User: An arginine on a strand of the target faces the binder's second helix, with other arginines and hydrophobic residues nearby. The target is a flavodoxin-like domain-containing protein from Bacteroidota, and the binder is a 74-residue minibinder.

Target: MKRALVLFHSRTGTTATYGEEIAGELIQNGVDARALPLYKASNSELADADTLFIGCWTSGLLFFMQHPEKDFINYLDKISDLSNKKIVLFTTYKILTGSMFRSMSRHLPGTPEISRVRMRSRTGRLSKDDKGRIHILAAL

Starting binder: MFEKDLKRAKKIHKKNKKILKKLKKMYKKSGSKKVGKMADYQGILVQQAQEDVDEYTIMVEIQRAMDEGAGLNN

Structure prediction before any mutation:
């Protein structure tokens, strides 16, 4: 992984904080990385990254109907194609993530390589496990 | 409802643990850095699979409690 873009859709700031911390840890591992809101990503910015971390806060009822928020889906629909990208999905949640990762992956345009490694946080802070995952992902 | 998902998550967890065990044995025999990195990656997948089992366990327990509390099982 040489260049990464961490794209977040945040309601209360928690997902934005998690995205910024992911980008910071990627930088600590030698990756050219930055985070920005999904709605601000231009086609030229997307073209320059080999890996995209894409995240949204978990929406839905208590333990079912977990899904990404509608604006997240709408912003993804404006992206023409991700087929040449490696994608790492992340989310923030209060209780459970449920089907969030499956639902986010269904809305990715094209046929990107979706990482089997996923990231999630209740607080938007990096855990020790998160740092370990980023270390391993950065070396791929 | 979620019971099928829980069963599937448990099978995935068991399968991933078996793969990790094999990779760790290969690493001990070869000392290969590539095999070591494969084992580290597989360790993440095992941890994720355990997290999925834990989440579906909670979802099954909540669903059963709601069914009993609401009298849906009369």
């Amino acid at each position: 992984m040489k260049r990464a873009l961490v794209l977040f859709h945040s309601r209360t700031g928690t997902t934005a904080t998690y995205g910024e911390e992911i980008a910071g840890e990627l930088i600590q591992n030698g990756v050219d990385a930055r985070a920005l809101p999904l709605y601000k990503a231009s086609n030229s910015e997307l073209a320059d990254a080999d890996t995209l971390f894409i995240g949204c806060w978990t929406s839905g009822l208590l333990f079912f109907m977990q899904h990404p928020e509608k604006d997240f889906i709408n912003y993804l629909d404006k992206i023409s194609d991700l087929s040449n990208k490696k994608i790492v999905l992340f989310t923030t949640y209060k209780i459970l993530t449920g089907s969030m990762f499956r639902s986010m992956s269904r809305h990715l345009p094209g046929t990107p390589e979706i990482s089997r490694v996923r990231m999630r946080s209740r607080t938007g802070r990096l855990s020790k496990d998160d740092k370990g995952r980023i270390h391993i992902l950065a070396a791929l | 409802m979620f019971e099928k998902d829980l069963k599937r998550a448990k099978k995935i967890h068991k399968k991933n643990k078996k793969i990790l065990k094999k990779l760790k044995k290969m690493y001990k025999k070869s000392g290969s850095k590539k095999v070591g990195k494969m084992a580290d990656y597989q360790g993440i997948l095992v941890q994720q699979a355990q997290e999925d089992v834990d989440e579906y366990t909670i979802m099954v327990e909540i669903q059963r409690a709601m069914d009993e509390g609401a009298g849906l099982n009369n």

How do I read the comparisons?

Reply: Every structure and binding effect here is predicted, not measured. Each mutant carries edits to the binder and is compared with the parent, the best design so far. The arginine you describe is the target's Arg120.

User: Is binding impaired by aspartate 40 to serine with glutamate 55 to lysine?

Reply: Yes, severely: the prediction finds no reliable bound pose. Both sit on the second helix. In the parent, Asp40 rests against the target's Ile136, while Glu55 forms a salt bridge with its Arg120 and hydrogen-bonds to its loop at Thr97 and Gly98. Lysine probably repels that arginine, though the serine may contribute.

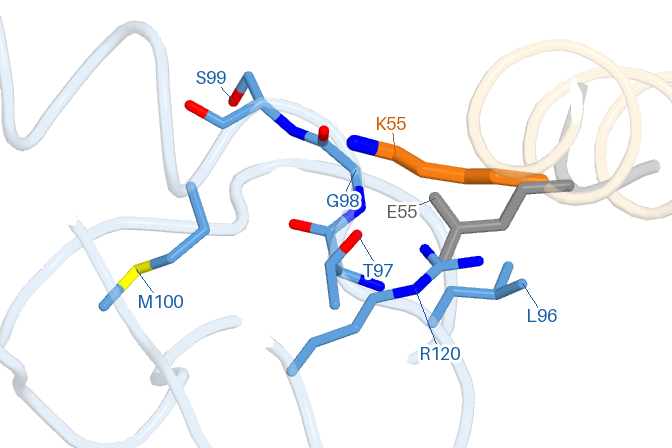
Glutamate 55 to lysine, overlaid on the parent's pose near the target's Thr97, Gly98 and Arg120, with the old side chain gray, the new one orange and target residues blue. Each close-up shows one of several predicted models, with close polar atoms joined by dashes; the text goes by what most predictions agree on, which may be fewer bonds.

User: Judge the mutant with isoleucine 44 to glutamate and glutamine 47 to histidine: does binding drop?

Reply: Yes, predicted binding drops steeply, leaving no dependable pose. The parent's Ile44 nestles among the target's Val117, Arg133 and Ile136, and Gln47 hydrogen-bonds to its Asp129. Burying a charge in that largely greasy patch is plausibly costly.

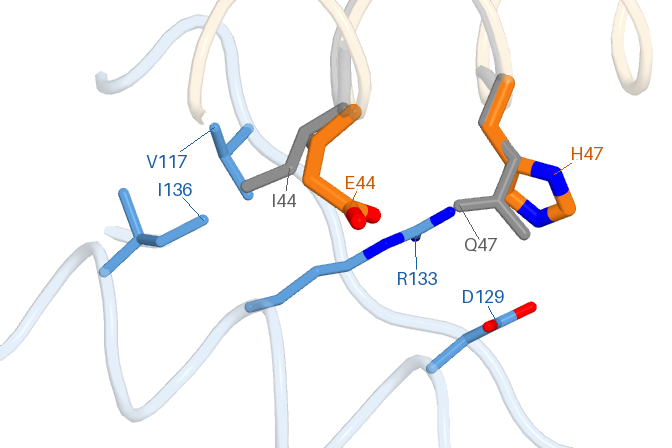
Isoleucine 44 to glutamate and glutamine 47 to histidine, overlaid on the parent's pose beside the target's Val117, Asp129, Arg133 and Ile136.

User: Are leucine 45 to isoleucine and tyrosine 56 to arginine likely to hurt the interaction?

Reply: Yes, they likely hurt it. Ile45 keeps leucine's contact with the target's Arg116 and adds Val117. Tyr56 only grazes the target's Arg102, whereas Arg56 hydrogen-bonds to its Gly98 backbone. These contacts don't explain the loss, though extra positive charge may suit this basic surface poorly.

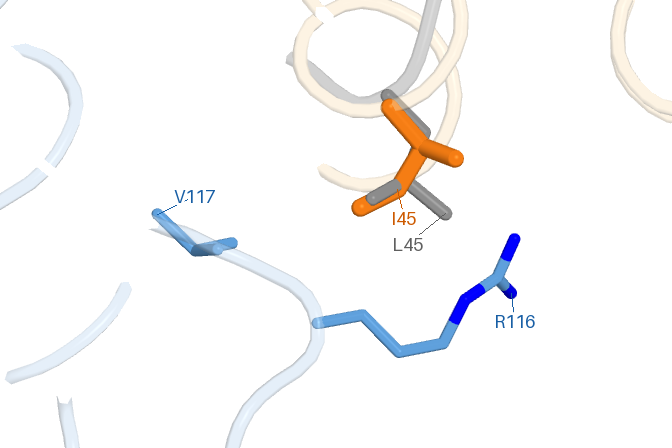
Leucine 45 to isoleucine, beside the target's Arg116 and Val117.

User: Do phenylalanine 2 to isoleucine and glutamine 48 to aspartate push affinity up or down?

Reply: Down, as modelled. On the first helix, Ile2 still touches the target's Phe64. On the second, Gln48 hydrogen-bonds to the target's backbone at Arg116 and Arg118. Asp48 keeps the Arg118 bond and pairs with Arg133, but the Arg116 bond goes, as does Leu45's packing there. The new salt bridge apparently doesn't compensate for the other changes.

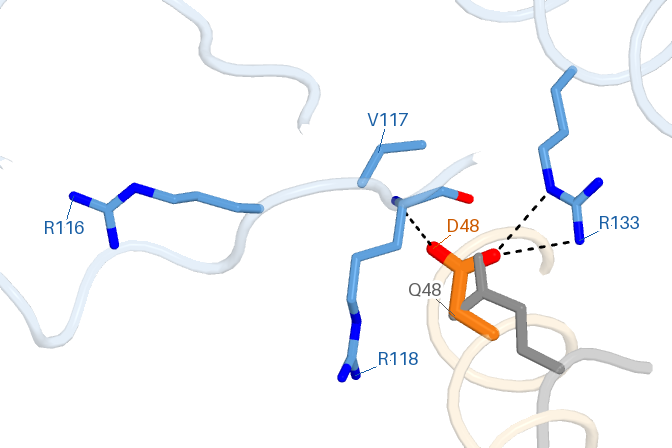
Glutamine 48 to aspartate, among the target's Arg116, Arg118 and Arg133.

User: Is binding impaired when glutamine 48 to aspartate comes with glutamate 55 to tyrosine?

Reply: Yes, it's predicted to weaken. Asp48 again pairs with the target's Arg133. Tyr55 gives up Arg120 and Thr97 and hydrogen-bonds to the target's Phe63 backbone. The binder shifts, and its Glu51 loses Arg133, perhaps through competition with Asp48.

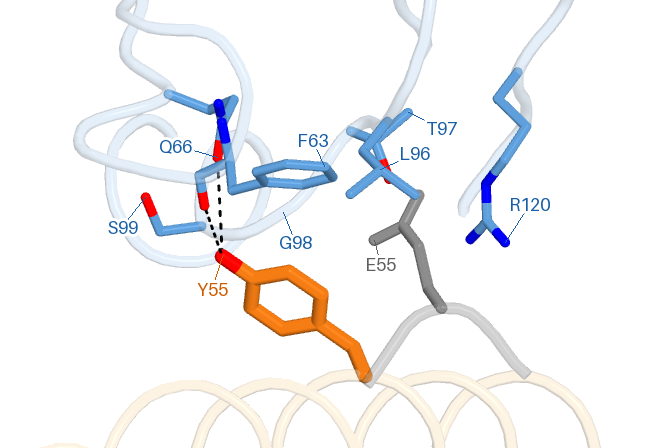
Glutamate 55 to tyrosine, near the target's Phe63, Leu96, Thr97 and Arg120.

User: Judge isoleucine 44 to tryptophan with methionine 66 to tryptophan: does binding drop?

Reply: Yes, sharply in the prediction, with no credible pose. Met66, far along the second helix, has no stable target contact, so suspicion falls on Trp44. Its ring may be too bulky for the space between the target's Val117 and Ile136.

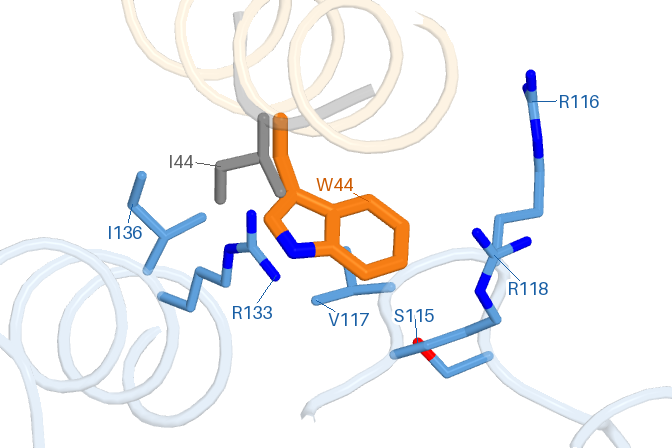
Isoleucine 44 to tryptophan, overlaid on the parent's pose by the target's Val117, Arg133 and Ile136.

User: Would leucine 45 to glutamine and glutamate 55 to proline hurt the interaction?

Reply: Yes, they're expected to. Gln45 trades packing against the target's Arg116 for a hydrogen bond to its Ser115 backbone. Pro55 merely brushes its Leu96, and the binder's Ile58 and Ile62 lose their hold on the target's Leu96 and Phe63. Proline lacks glutamate's polar group and may also distort the helix.

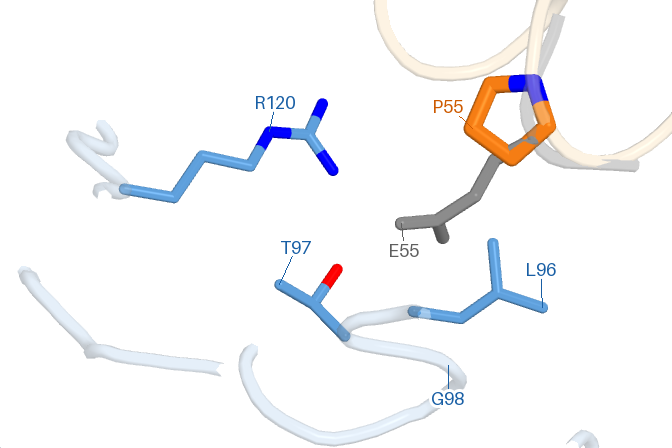
Glutamate 55 to proline, near the target's Leu96, Thr97 and Arg120.

User: Which way do leucine 45 to aspartate and glutamate 55 to methionine move affinity?

Reply: Far down, by prediction, and no trustworthy pose emerges. Aspartate removes the hydrophobic side chain lying against the target's Arg116. Methionine has roughly glutamate's reach but cannot replace its bonds to the target's Thr97 and Arg120. Either loss could matter.

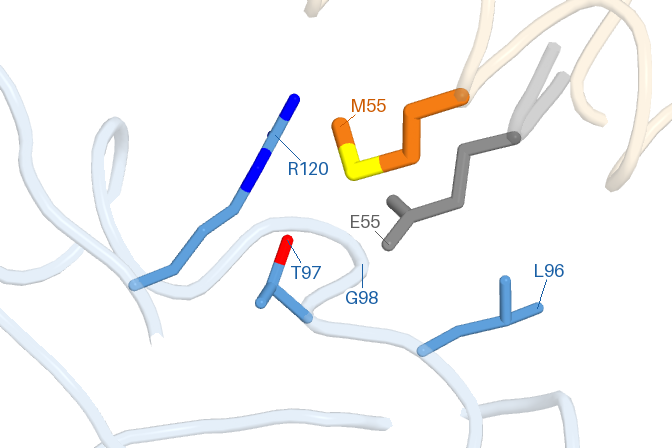
Glutamate 55 to methionine, with the target's Leu96, Thr97, Gly98 and Arg120.

User: Is binding impaired by phenylalanine 2 to glutamate plus leucine 45 to lysine?

Reply: Yes, heavily; the modelled binder finds no convincing placement. The parent's Phe2 and Leu45 lean on the target's Phe64 and Arg116. Both become charged, and lysine beside an arginine is probably unwelcome.

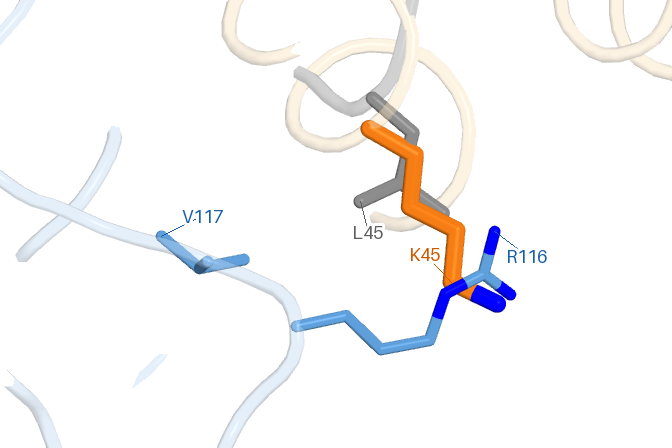
Leucine 45 to lysine, overlaid on the parent's pose beside the target's Arg116 and Val117.

User: Judge glutamate 55 to glutamine with isoleucine 58 to valine: does binding drop?

Reply: No, predicted binding holds about steady, and the parent stays. Gln55 loses the target's Arg120 and Gly98 but still hydrogen-bonds to Thr97 and packs against Leu96, which the shorter Val58 no longer reaches. Length and hydrogen bonding may matter more than charge at 55, although gains elsewhere, such as the binder's Asp5 pairing with the target's Arg102, could mask a cost.

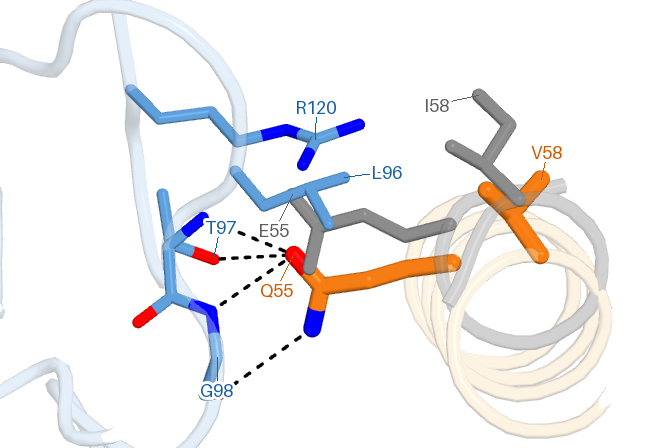
Glutamate 55 to glutamine and isoleucine 58 to valine, by the target's Leu96, Thr97 and Arg120.

User: Are glutamine 48 to arginine and tyrosine 56 to valine likely to hurt the interaction?

Reply: Yes, greatly, with no reliable pose predicted. Tyr56 has little target contact to lose. Arg48 would put a long, positive side chain among the target's Arg116, Arg118 and Arg133, so crowding and repulsion are plausible causes.

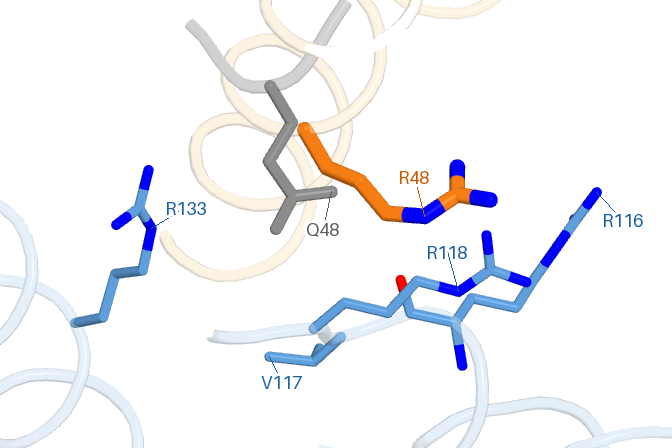
Glutamine 48 to arginine, with the target's Arg116, Arg118 and Arg133.

User: Do aspartate 40 to methionine and leucine 45 to tryptophan raise or lower affinity?

Reply: They lower it in the prediction. The binder adopts a different pose, with Met40 against the target's Phe63, where Asp40 had Ile136, and Trp45 without a lasting contact. The original arrangement may not accommodate the larger side chains.

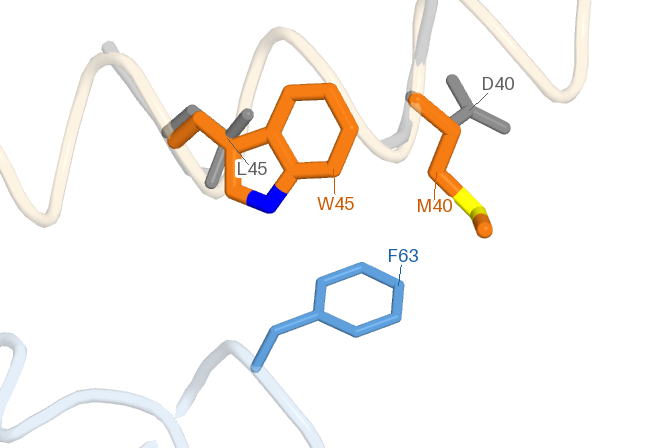
Aspartate 40 to methionine and leucine 45 to tryptophan, with the old binder overlaid on the new pose and the target's Phe63 drawn.

User: Is binding impaired by methionine 26 to alanine and glutamine 48 to asparagine?

Reply: Not at all; it's predicted to improve, and this mutant becomes the parent. Position 26, on the first helix, has no consistent target contact either way. Asn48 keeps the bond to the target's Arg118 backbone while releasing Arg116 and Val117. The binder's Ile12 now meets the target's Ile114, its Lys37 reaches Ala139 and Leu140, and its Gln47 switches from Asp129 to Arg133. A shorter amide may let the helices settle better, but neither edit is isolated.

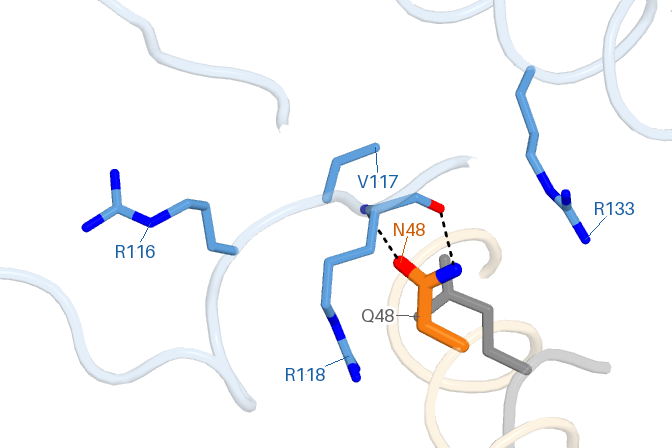
Glutamine 48 to asparagine, near the target's Arg116, Val117 and Arg118.

User: Judge glutamine 47 to alanine with glutamate 51 to lysine: does binding drop?

Reply: Yes, the computed drop is large. Ala47 cannot hydrogen-bond to the target's Arg133. Glu51, a helical turn away, bridges the target's Arg120 and Arg133, whereas Lys51 only lies against Arg120. Reversing the charge there probably turns attraction into repulsion.

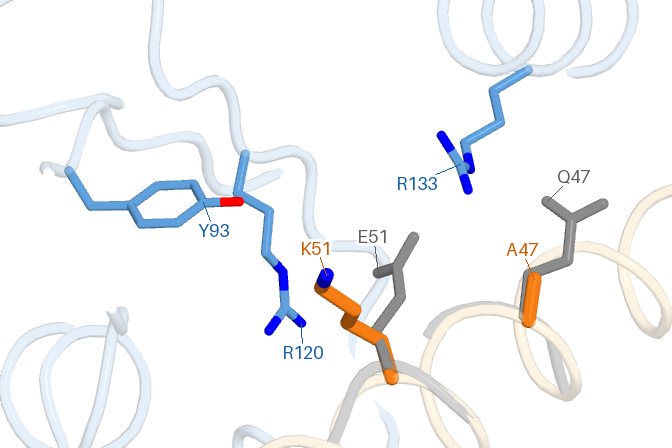
Glutamate 51 to lysine and glutamine 47 to alanine, facing the target's Arg120 and Arg133.

User: Would asparagine 16 to tyrosine and glutamine 47 to aspartate hurt the interaction?

Reply: No, they should help, and both carry forward into the new parent. On the first helix, Asn16 scarcely reaches the target's Ile114, while the longer Tyr16 hydrogen-bonds to its Ser115. Asp47 turns the hydrogen bond with the target's Arg133 into a salt bridge. Added reach and complementary charge could each contribute.

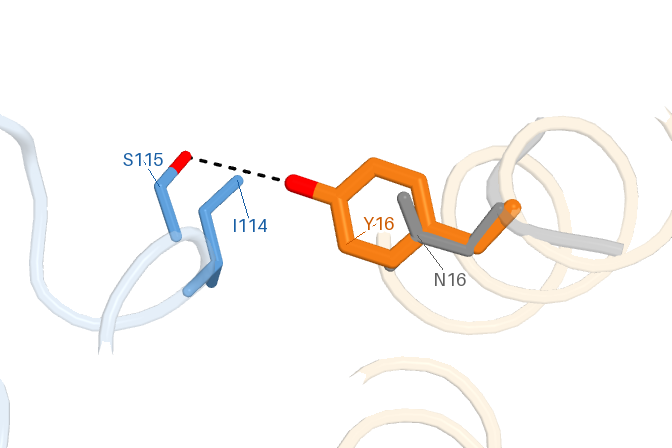
Asparagine 16 to tyrosine, beside the target's Ile114 and Ser115.

User: Do asparagine 48 to valine and tyrosine 56 to tryptophan push affinity up or down?

Reply: Well down, as modelled. Val48 still touches the target's Arg118, but its side chain cannot hydrogen-bond to the backbone. Tyr56 hydrogen-bonds to the target's Arg102 in this parent, whereas Trp56 rests on its Gly98. The binder's Asp47 also loses its salt bridge, suggesting that packing alone doesn't replace these polar links.

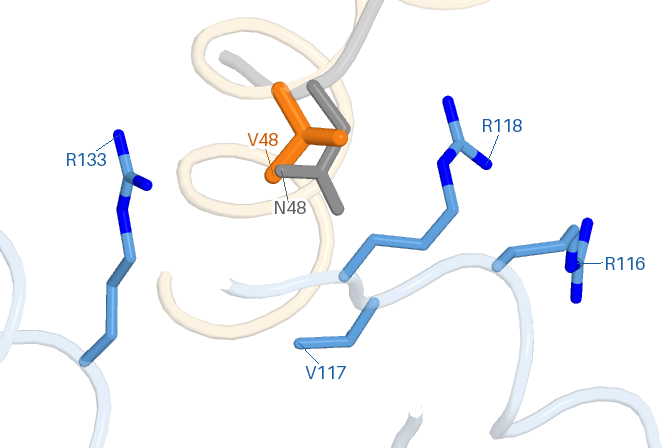
Asparagine 48 to valine, near the target's Val117, Arg118 and Arg133.

User: Is binding impaired by asparagine 48 to glutamine with glutamate 55 to aspartate?

Reply: Yes, predicted binding is much weaker. The pose shifts, and Gln48 loses hold of the target's Arg118. Asp55 keeps the salt bridge to the target's Arg120 but none of the contacts with Leu96, Thr97 and Gly98. Since glutamine binds the backbone in the starting design, aspartate's short reach is the likelier cause.

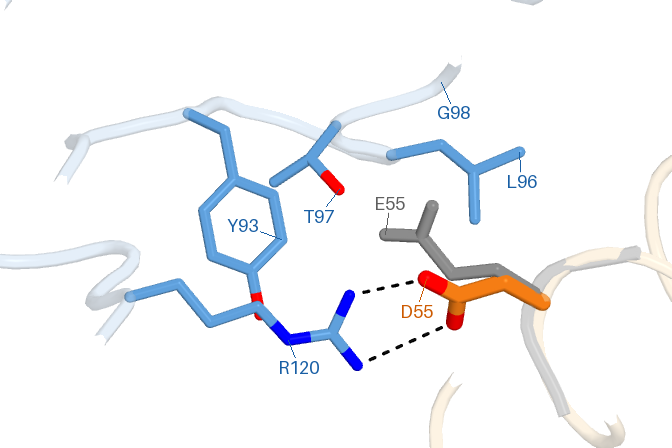
Glutamate 55 to aspartate, by the target's Leu96, Thr97, Gly98 and Arg120.

User: Judge tyrosine 41 to histidine with alanine 49 to threonine: does binding drop?

Reply: Yes, it's expected to fall a long way. On the second helix, Tyr41 packs against the target's Val117, Leu137 and Leu140 and hydrogen-bonds to its Ser115 backbone, while Ala49 just skims its Arg118. The binder shifts, and neither replacement keeps a stable contact. Histidine is probably too small and polar to stand in for tyrosine.

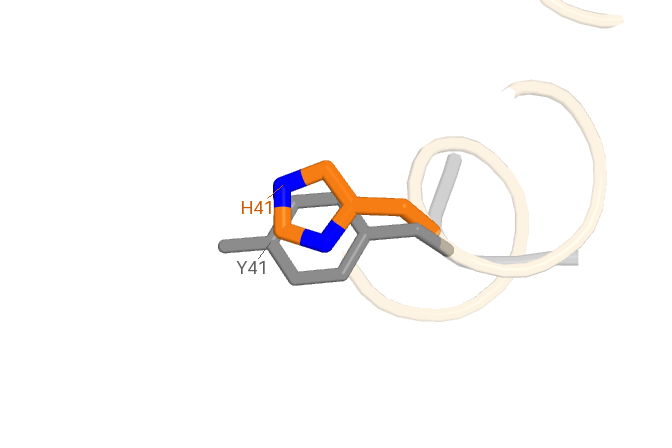
Tyrosine 41 to histidine, with the old binder overlaid on the new pose and no target residue close enough to draw.

User: Which design comes out best, and what does this target want?

Reply: The best carries asparagine 16 to tyrosine, methionine 26 to alanine, glutamine 47 to aspartate and glutamine 48 to asparagine. It is predicted to bind far better than the start, with a confidently modelled interface.

Final binder: MFEKDLKRAKKIHKKYKKILKKLKKAYKKSGSKKVGKMADYQGILVDNAQEDVDEYTIMVEIQRAMDEGAGLNN

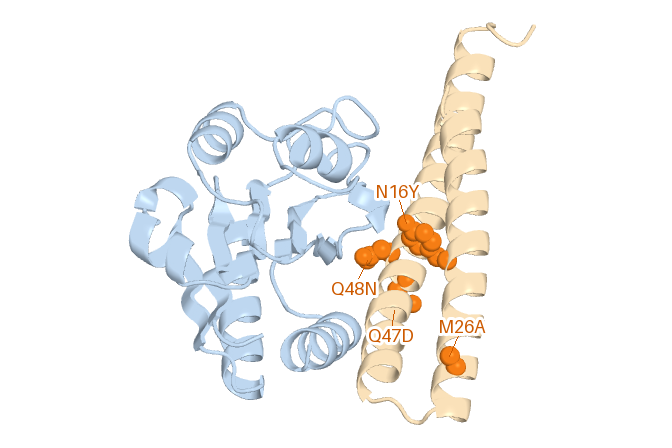
The final complex, with the target pale blue, the binder pale orange and side chains that differ from the start as orange spheres.

Because the edits come in pairs, preferences at single positions are inferences. The predictions favor a second helix with Tyr41, Ile44 and Leu45 against the target's hydrophobic patch around Val117, Ile136 and Leu137. Further along, they favor acidic Asp47, Glu51 and Asp52 facing the target's Arg118, Arg120 and Arg133, with a short amide at 48 bonding to the Arg118 backbone.

Binder position 55 seems to need glutamate or glutamine, long and polar enough to bond to the target's Thr97. At the edges, the binder's Tyr16 reaches the target's Ser115 and its Tyr56 reaches Arg102, while its Ile58 and Ile62 cover Leu96 and Phe63.

The predictions argue against positive charges facing the arginines, charge or tryptophan at 44 and 45, histidine at 41, valine at 48, and short or nonpolar side chains at 55.